The target is a DUF1844 domain-containing protein from unclassified Candidatus Omnitrophota, possibly a single domain of it: MEEEKKDFVPPKPDFSFFVTTLSLQASIALGQIANPATNKTEEDIVQAKFLIDTLGMLAEKTKGNLNIDESKLLENLLFDLRSVYLSKSKLPLDKKEKND

The starting design is a 93-residue minibinder: NEEEERRELIEIYREFLEALEEVPPGDLEDVLEKFDEKAAEYGSALKSARIIIRLFLRLLSSRPDDPDRGEFIKWYFKQVFSQYLSTAERERQ

Folding the sequences together gives this model.
């Protein structure tokens, strides 16, 4: 009975892990990481923006309550994700940017 | 040469998952760094794996003295990469 996987209990959730999992989902939505169900990269920019904005909301709601490691992680995740998002939302489309 | 890339993906994901089974949490950072280096040899074919590994390395290094975090990262790594492996083994259709 005891050998049945009582040793596998997920650890208690923590903030750093939670925001990392949201960042992973955002990276999939940005097409930076392949969708695990298809092994292909896809872009869902609307979902990516929602996830990034959710992380931003979490940064505001937790202001003053994060330790150094949590705060640094969240800032770095948001910076990286926003940089990719801006790059993709400003990507010159071939139909708009002919040579000029 | 998509078939060759799929076979390499399958073998690499299997290698990561098998190697990870025996890794104590205290050694996890070194093992993930080796996974990242190995994935780098495959260029864009393992770009996703590298990004995920680096995310876990960053998370792991923020609390290196927490053994529960190491166990959870191993478990989550297995969940994520097992799904990629399963998809790769199944062909597209």

The binder's third and fourth helices cover a largely nonpolar helical patch around target F17, T20 and L24. Beside it lie the target loop from Q32 to N39 and the acidic D14 and D80. Every structure and outcome here is computed rather than measured.

We begin with I51T+R58F. Binder I51 rests against target Q32 and I33, while R58 touches target L73 and forms a salt bridge with D80. Once both replacements are made, the predicted interaction is badly undermined, and no reliable pose emerges. Losing nonpolar surface at one position or charge at the other could be responsible.

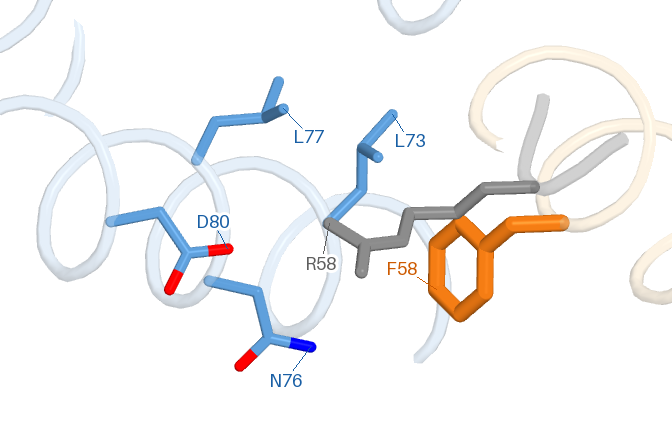
R58F near target L73, L77 and D80, with the old side chain gray, the new one orange and target residues blue. In every panel, a dashed line is a polar contact in that particular model; the text counts only contacts that most of the models share.

R58F+S62K pairs the same phenylalanine with a lysine in place of binder S62, which only grazes target D69. The bottom line is much poorer predicted binding than the start, with no dependable pose. Whatever the lysine might offer the acidic D69, it does not appear to offset the pair's costs.

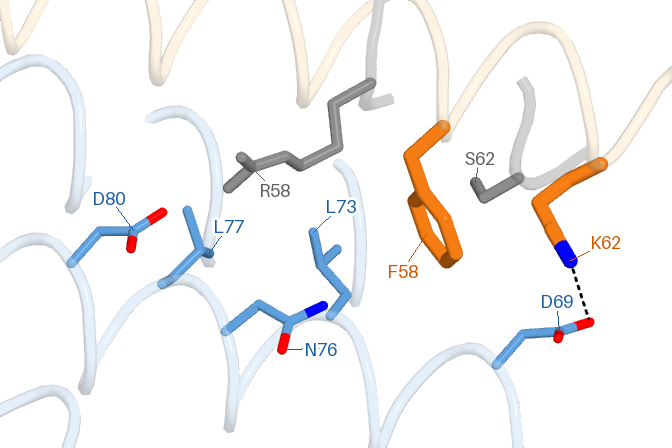
R58F+S62K beside target D69, L73 and D80.

L59W enlarges a binder leucine that sits against target S16, F17 and T20. In terms of predicted binding, this is a long step backward. The complex cannot be placed with confidence, plausibly because tryptophan's rigid double ring is too bulky for this spot.

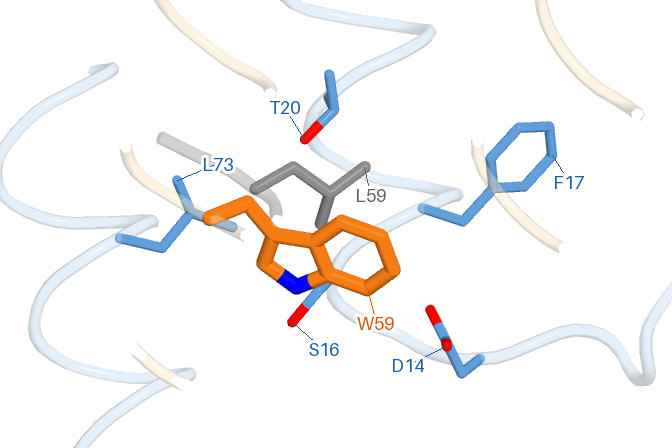
L59W among target S16, F17 and T20.

Y84G removes a binder tyrosine that lies against target A34 and P36 and hydrogen-bonds to the backbone of A34, while its own backbone bonds to target N39. With glycine there, the modelled interaction is greatly weakened and the pose uncertain. Glycine supplies neither ring nor hydroxyl, and may also loosen the helix.

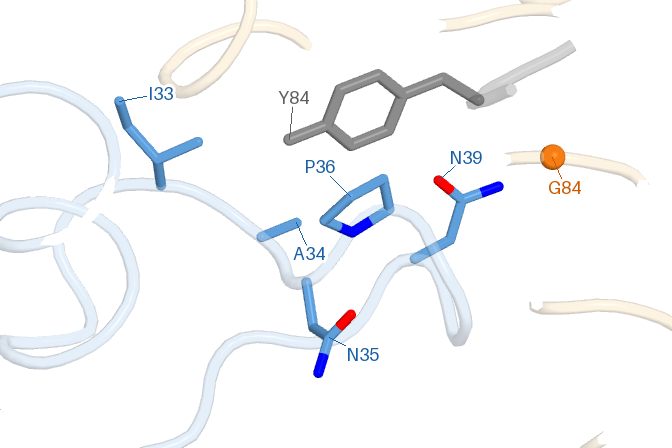
Y84G, laid onto the earlier design's pose, near target A34, P36 and N39.

W75E swaps a binder tryptophan that touches target F8 for glutamate. The result is improved predicted binding, and this becomes the best design so far. E75 has no steady partner, but binder D68 now reaches target P11 and binder F72 reaches K12. Meanwhile, binder R58 and L59 lose touch with target L73 and T20, respectively. Releasing F8 may let the target's N-terminal stretch settle differently.

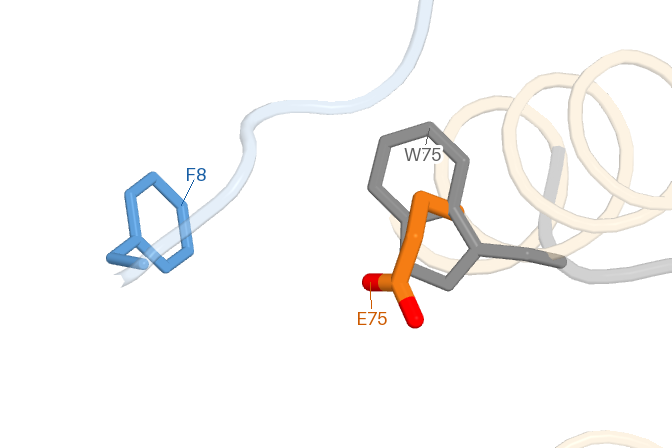
W75E and target F8.

On that background comes I52V+Y84F. Binder I52 touches target L24 and I33, and Y84 holds the loop at A34 and P36. For predicted binding, the pair falls far behind the best design so far. V52 keeps only I33, and F84 keeps only P36, losing the hydrogen bond to A34. Binder F56 also leaves target F17 and T20, though some contacts form elsewhere. Both replacements trim the interface, so neither can take the blame alone.

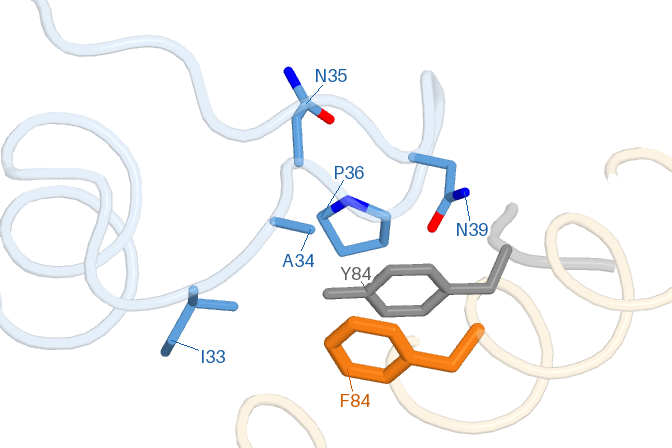
Y84F beside target A34 and P36.

I51L+F72R changes a binder isoleucine touching target I33 and a phenylalanine lying along target P11 through D14 and F17. Once these are in, the predicted interaction is strengthened, and both join W75E in the best design so far. L51 retains I33. R72 still leans on F17 and adds a hydrogen bond to the backbone of target K12, while binder L59 regains target T20. Arginine's long stem and polar tip may suit this border between aromatic ring and exposed backbone, but its share cannot be separated from the leucine's.

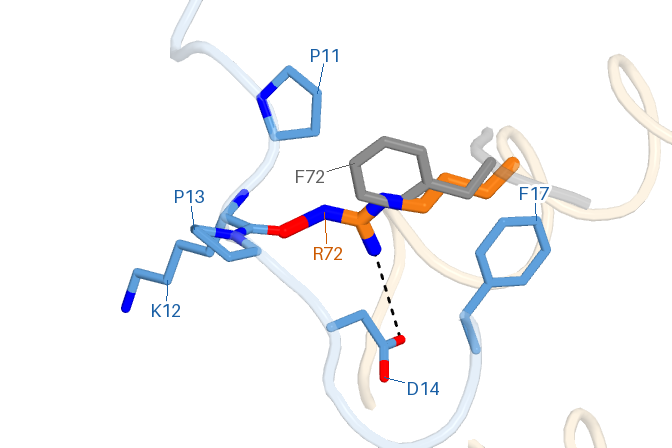
F72R alongside target K12, D14 and F17.

R58K alters a binder arginine that by now only brushes target D80. The upshot is much poorer predicted binding. K58 does form a salt bridge with D80, but binder R72 loses its bond to target K12. A new charge pair evidently need not improve the whole interface.

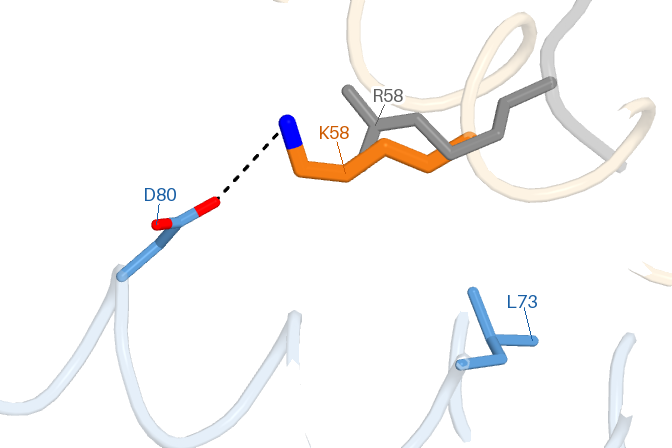
R58K near target L73 and D80.

A88N replaces a binder alanine in marginal contact with target N39. In terms of predicted binding, it is a major setback and leaves no trustworthy pose. So light a contact does not explain this, though asparagine is both larger and less suited to a helix.

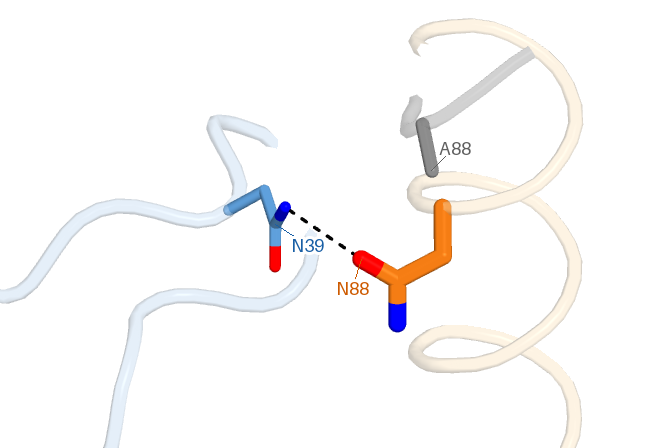
A88N next to target N39.

R58Y puts tyrosine in place of the binder arginine skimming target D80. With this replacement, the computed interaction is severely undermined and the pose unresolved. Together with the phenylalanine candidates, this suggests that an uncharged ring is a poor match here.

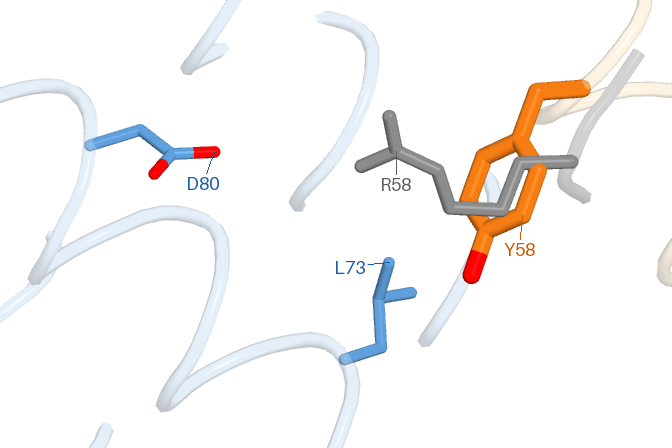
R58Y, laid onto the earlier design's pose, near target L73 and D80.

S62Y enlarges the binder serine at the edge of target D69. On balance, predicted binding is essentially unaffected, and the serine stays. Y62 lies against target D69, K72 and L73 and hydrogen-bonds to N76. There seems to be room for a ring, although the extra contacts bring no clear benefit.

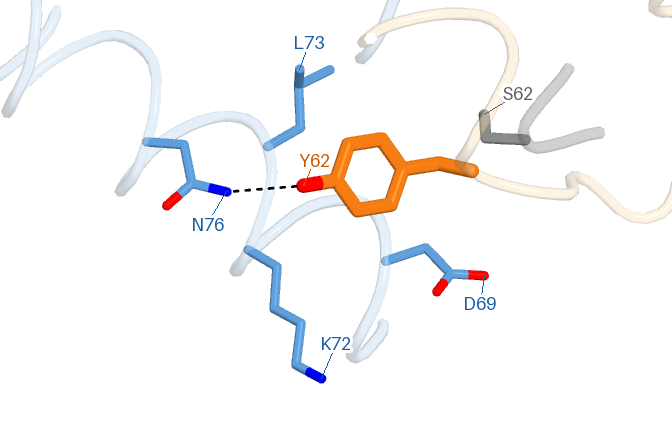
S62Y with target D69, K72, L73 and N76.

S62N gives the same serine, barely in reach of target D69, an amide instead. For predicted binding, this is a large step down. N62 hydrogen-bonds to target S16 and the backbone of D69, and touches L73. However, binder F56 loses target F17, and binder R72 loses its bond to K12. Since tyrosine fits, size is an unlikely cause; the new bonds may instead pull the binder slightly out of place.

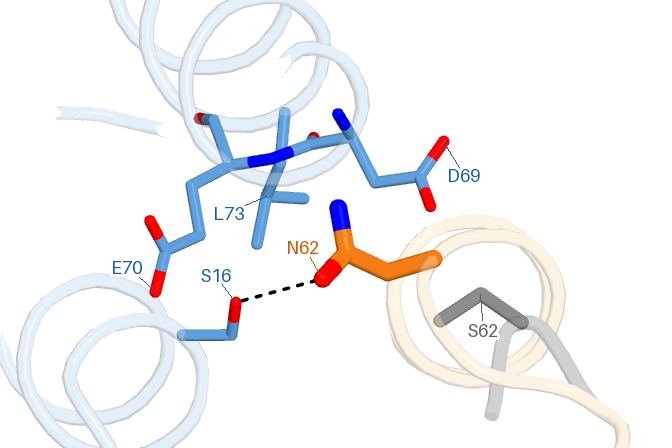
S62N near target S16, D69 and L73.

Y84H offers a smaller ring where the binder's tyrosine meets target A34 and P36. Once it is made, the predicted interaction is far weaker, with no convincing pose. Histidine can hydrogen-bond, but probably cannot match tyrosine's reach to the A34 backbone.

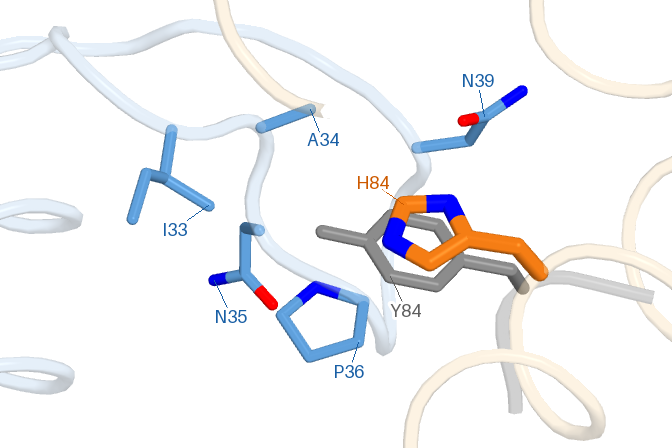
Y84H beside target A34, P36 and N39.

D68E+Y84S lengthens a binder aspartate that grazes target P10 and shortens the tyrosine on the A34 to P36 loop. The bottom line is far poorer predicted binding and an uncertain pose. Serine keeps a hydroxyl but has no ring to carry it outward. That fits the other results at 84, though E68 may contribute.

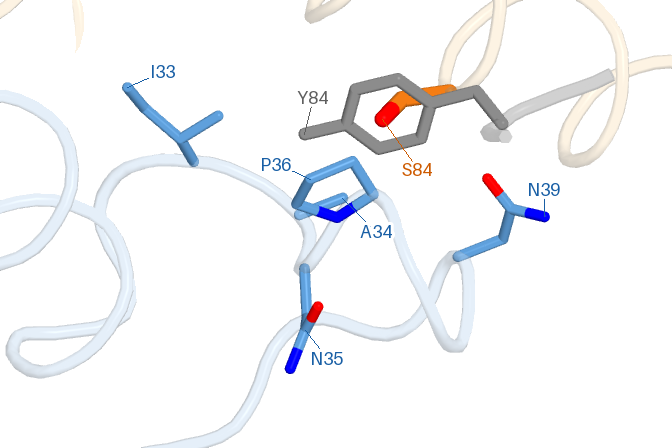
Y84S near target A34, P36 and N39.

R58K+S62A changes two binder residues that lightly touch target D80 and D69, respectively. In terms of predicted binding, it is neither a gain nor a loss, and is not kept. K58 bridges to D80, and A62 rests on D69 and L73. Binder F56 loses target F17 and T20, and binder Y76 loses L24. Because R58K alone fares much worse, the alanine appears to compensate, perhaps through its contact with L73.

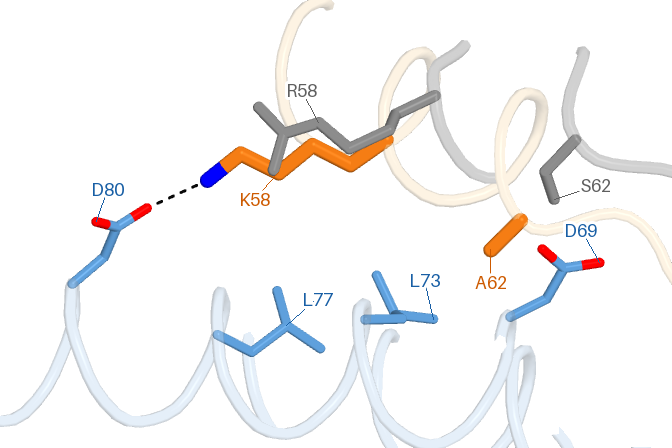
R58K+S62A among target D69, L73 and D80.

L9Q+S62A combines that replacement near target D69 with one at binder L9, a first-helix residue with no steady target contact. With both in place, the modelled interaction is sharply weakened. Q9 also has no steady partner, A62 hardly reaches D69, and binder F56 loses target F17 and T20. A polar glutamine might disturb the binder's own packing, but the contacts do not settle the cause.

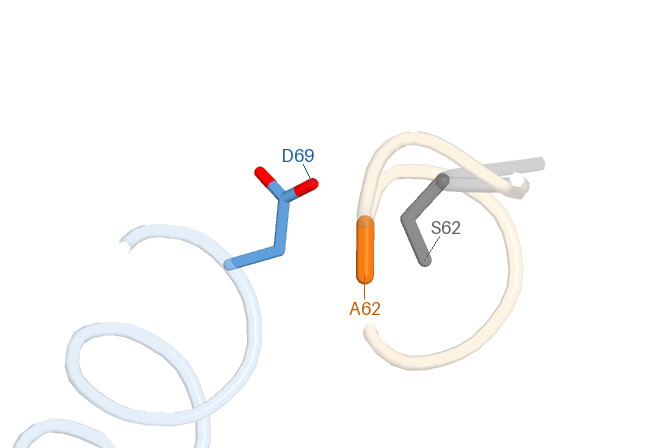
S62A beside target D69.

E21D+R69M changes binder E21, which has no steady target contact, and R69, which forms a salt bridge with target D14. Overall, predicted binding is about the same, and the pair is not adopted. D21 stays out of contact, while M69 settles against target F17. Binder R63 takes up a salt bridge with D14, binder R72 touches D14, and binder E71 reaches target P11. These substitutes may cover for the lost arginine.

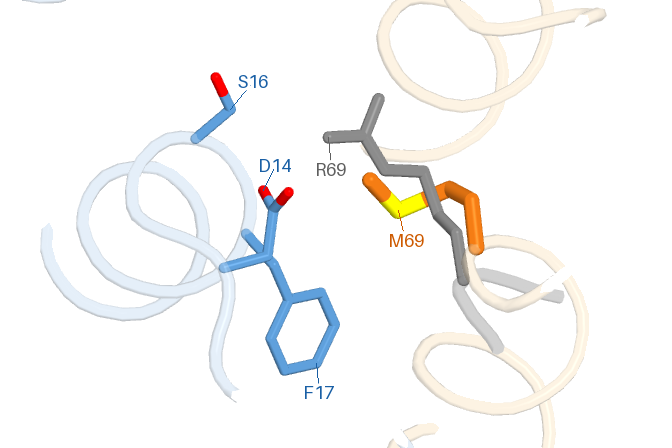
R69M near target D14, S16 and F17.

The best design overall carries I51L+F72R+W75E and is predicted to bind far better than the start, with a confidently modelled interface: NEEEERRELIEIYREFLEALEEVPPGDLEDVLEKFDEKAAEYGSALKSARLIIRLFLRLLSSRPDDPDRGERIKEYFKQVFSQYLSTAERERQ

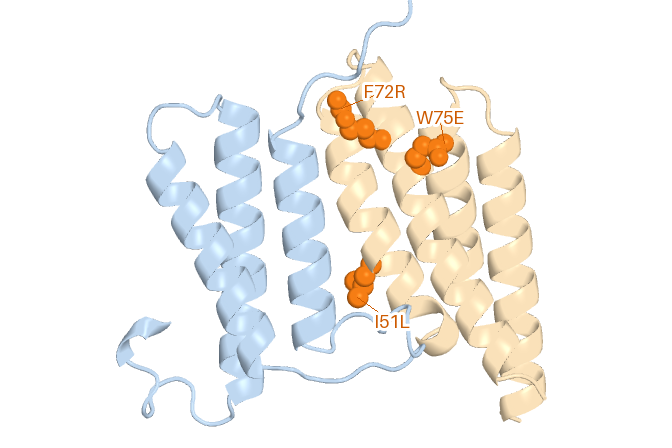
The whole final complex, with the target pale blue, the binder pale orange and side chains that differ from the start as orange spheres.

For this target, the predictions favor a nonpolar core in which binder L51, I52, L55, F56, L59, I73 and Y76 cover target F17, T20, T21, L24 and I33. Leucine is preferred to tryptophan at 59. The target's A34 to N39 loop is held by binder S48, Q83, Y84 and T87, largely through packing and hydrogen bonds to its backbone. Tyrosine at 84 offers both, and every candidate that replaces it fares much worse. Nearby, alanine is favored over asparagine at 88.

Toward the target's N-terminus, the predictions favor glutamate over tryptophan at binder 75, and arginine at 72, which is tested only together with L51. A positive side chain near target D14 recurs, whether from binder R69 or R63. Arginine is the safest choice at 58, where aromatic rings are best avoided and lysine holds up only alongside A62. Position 62 accepts serine or tyrosine but not asparagine, and added contacts at this edge bring no predicted gain over the best design.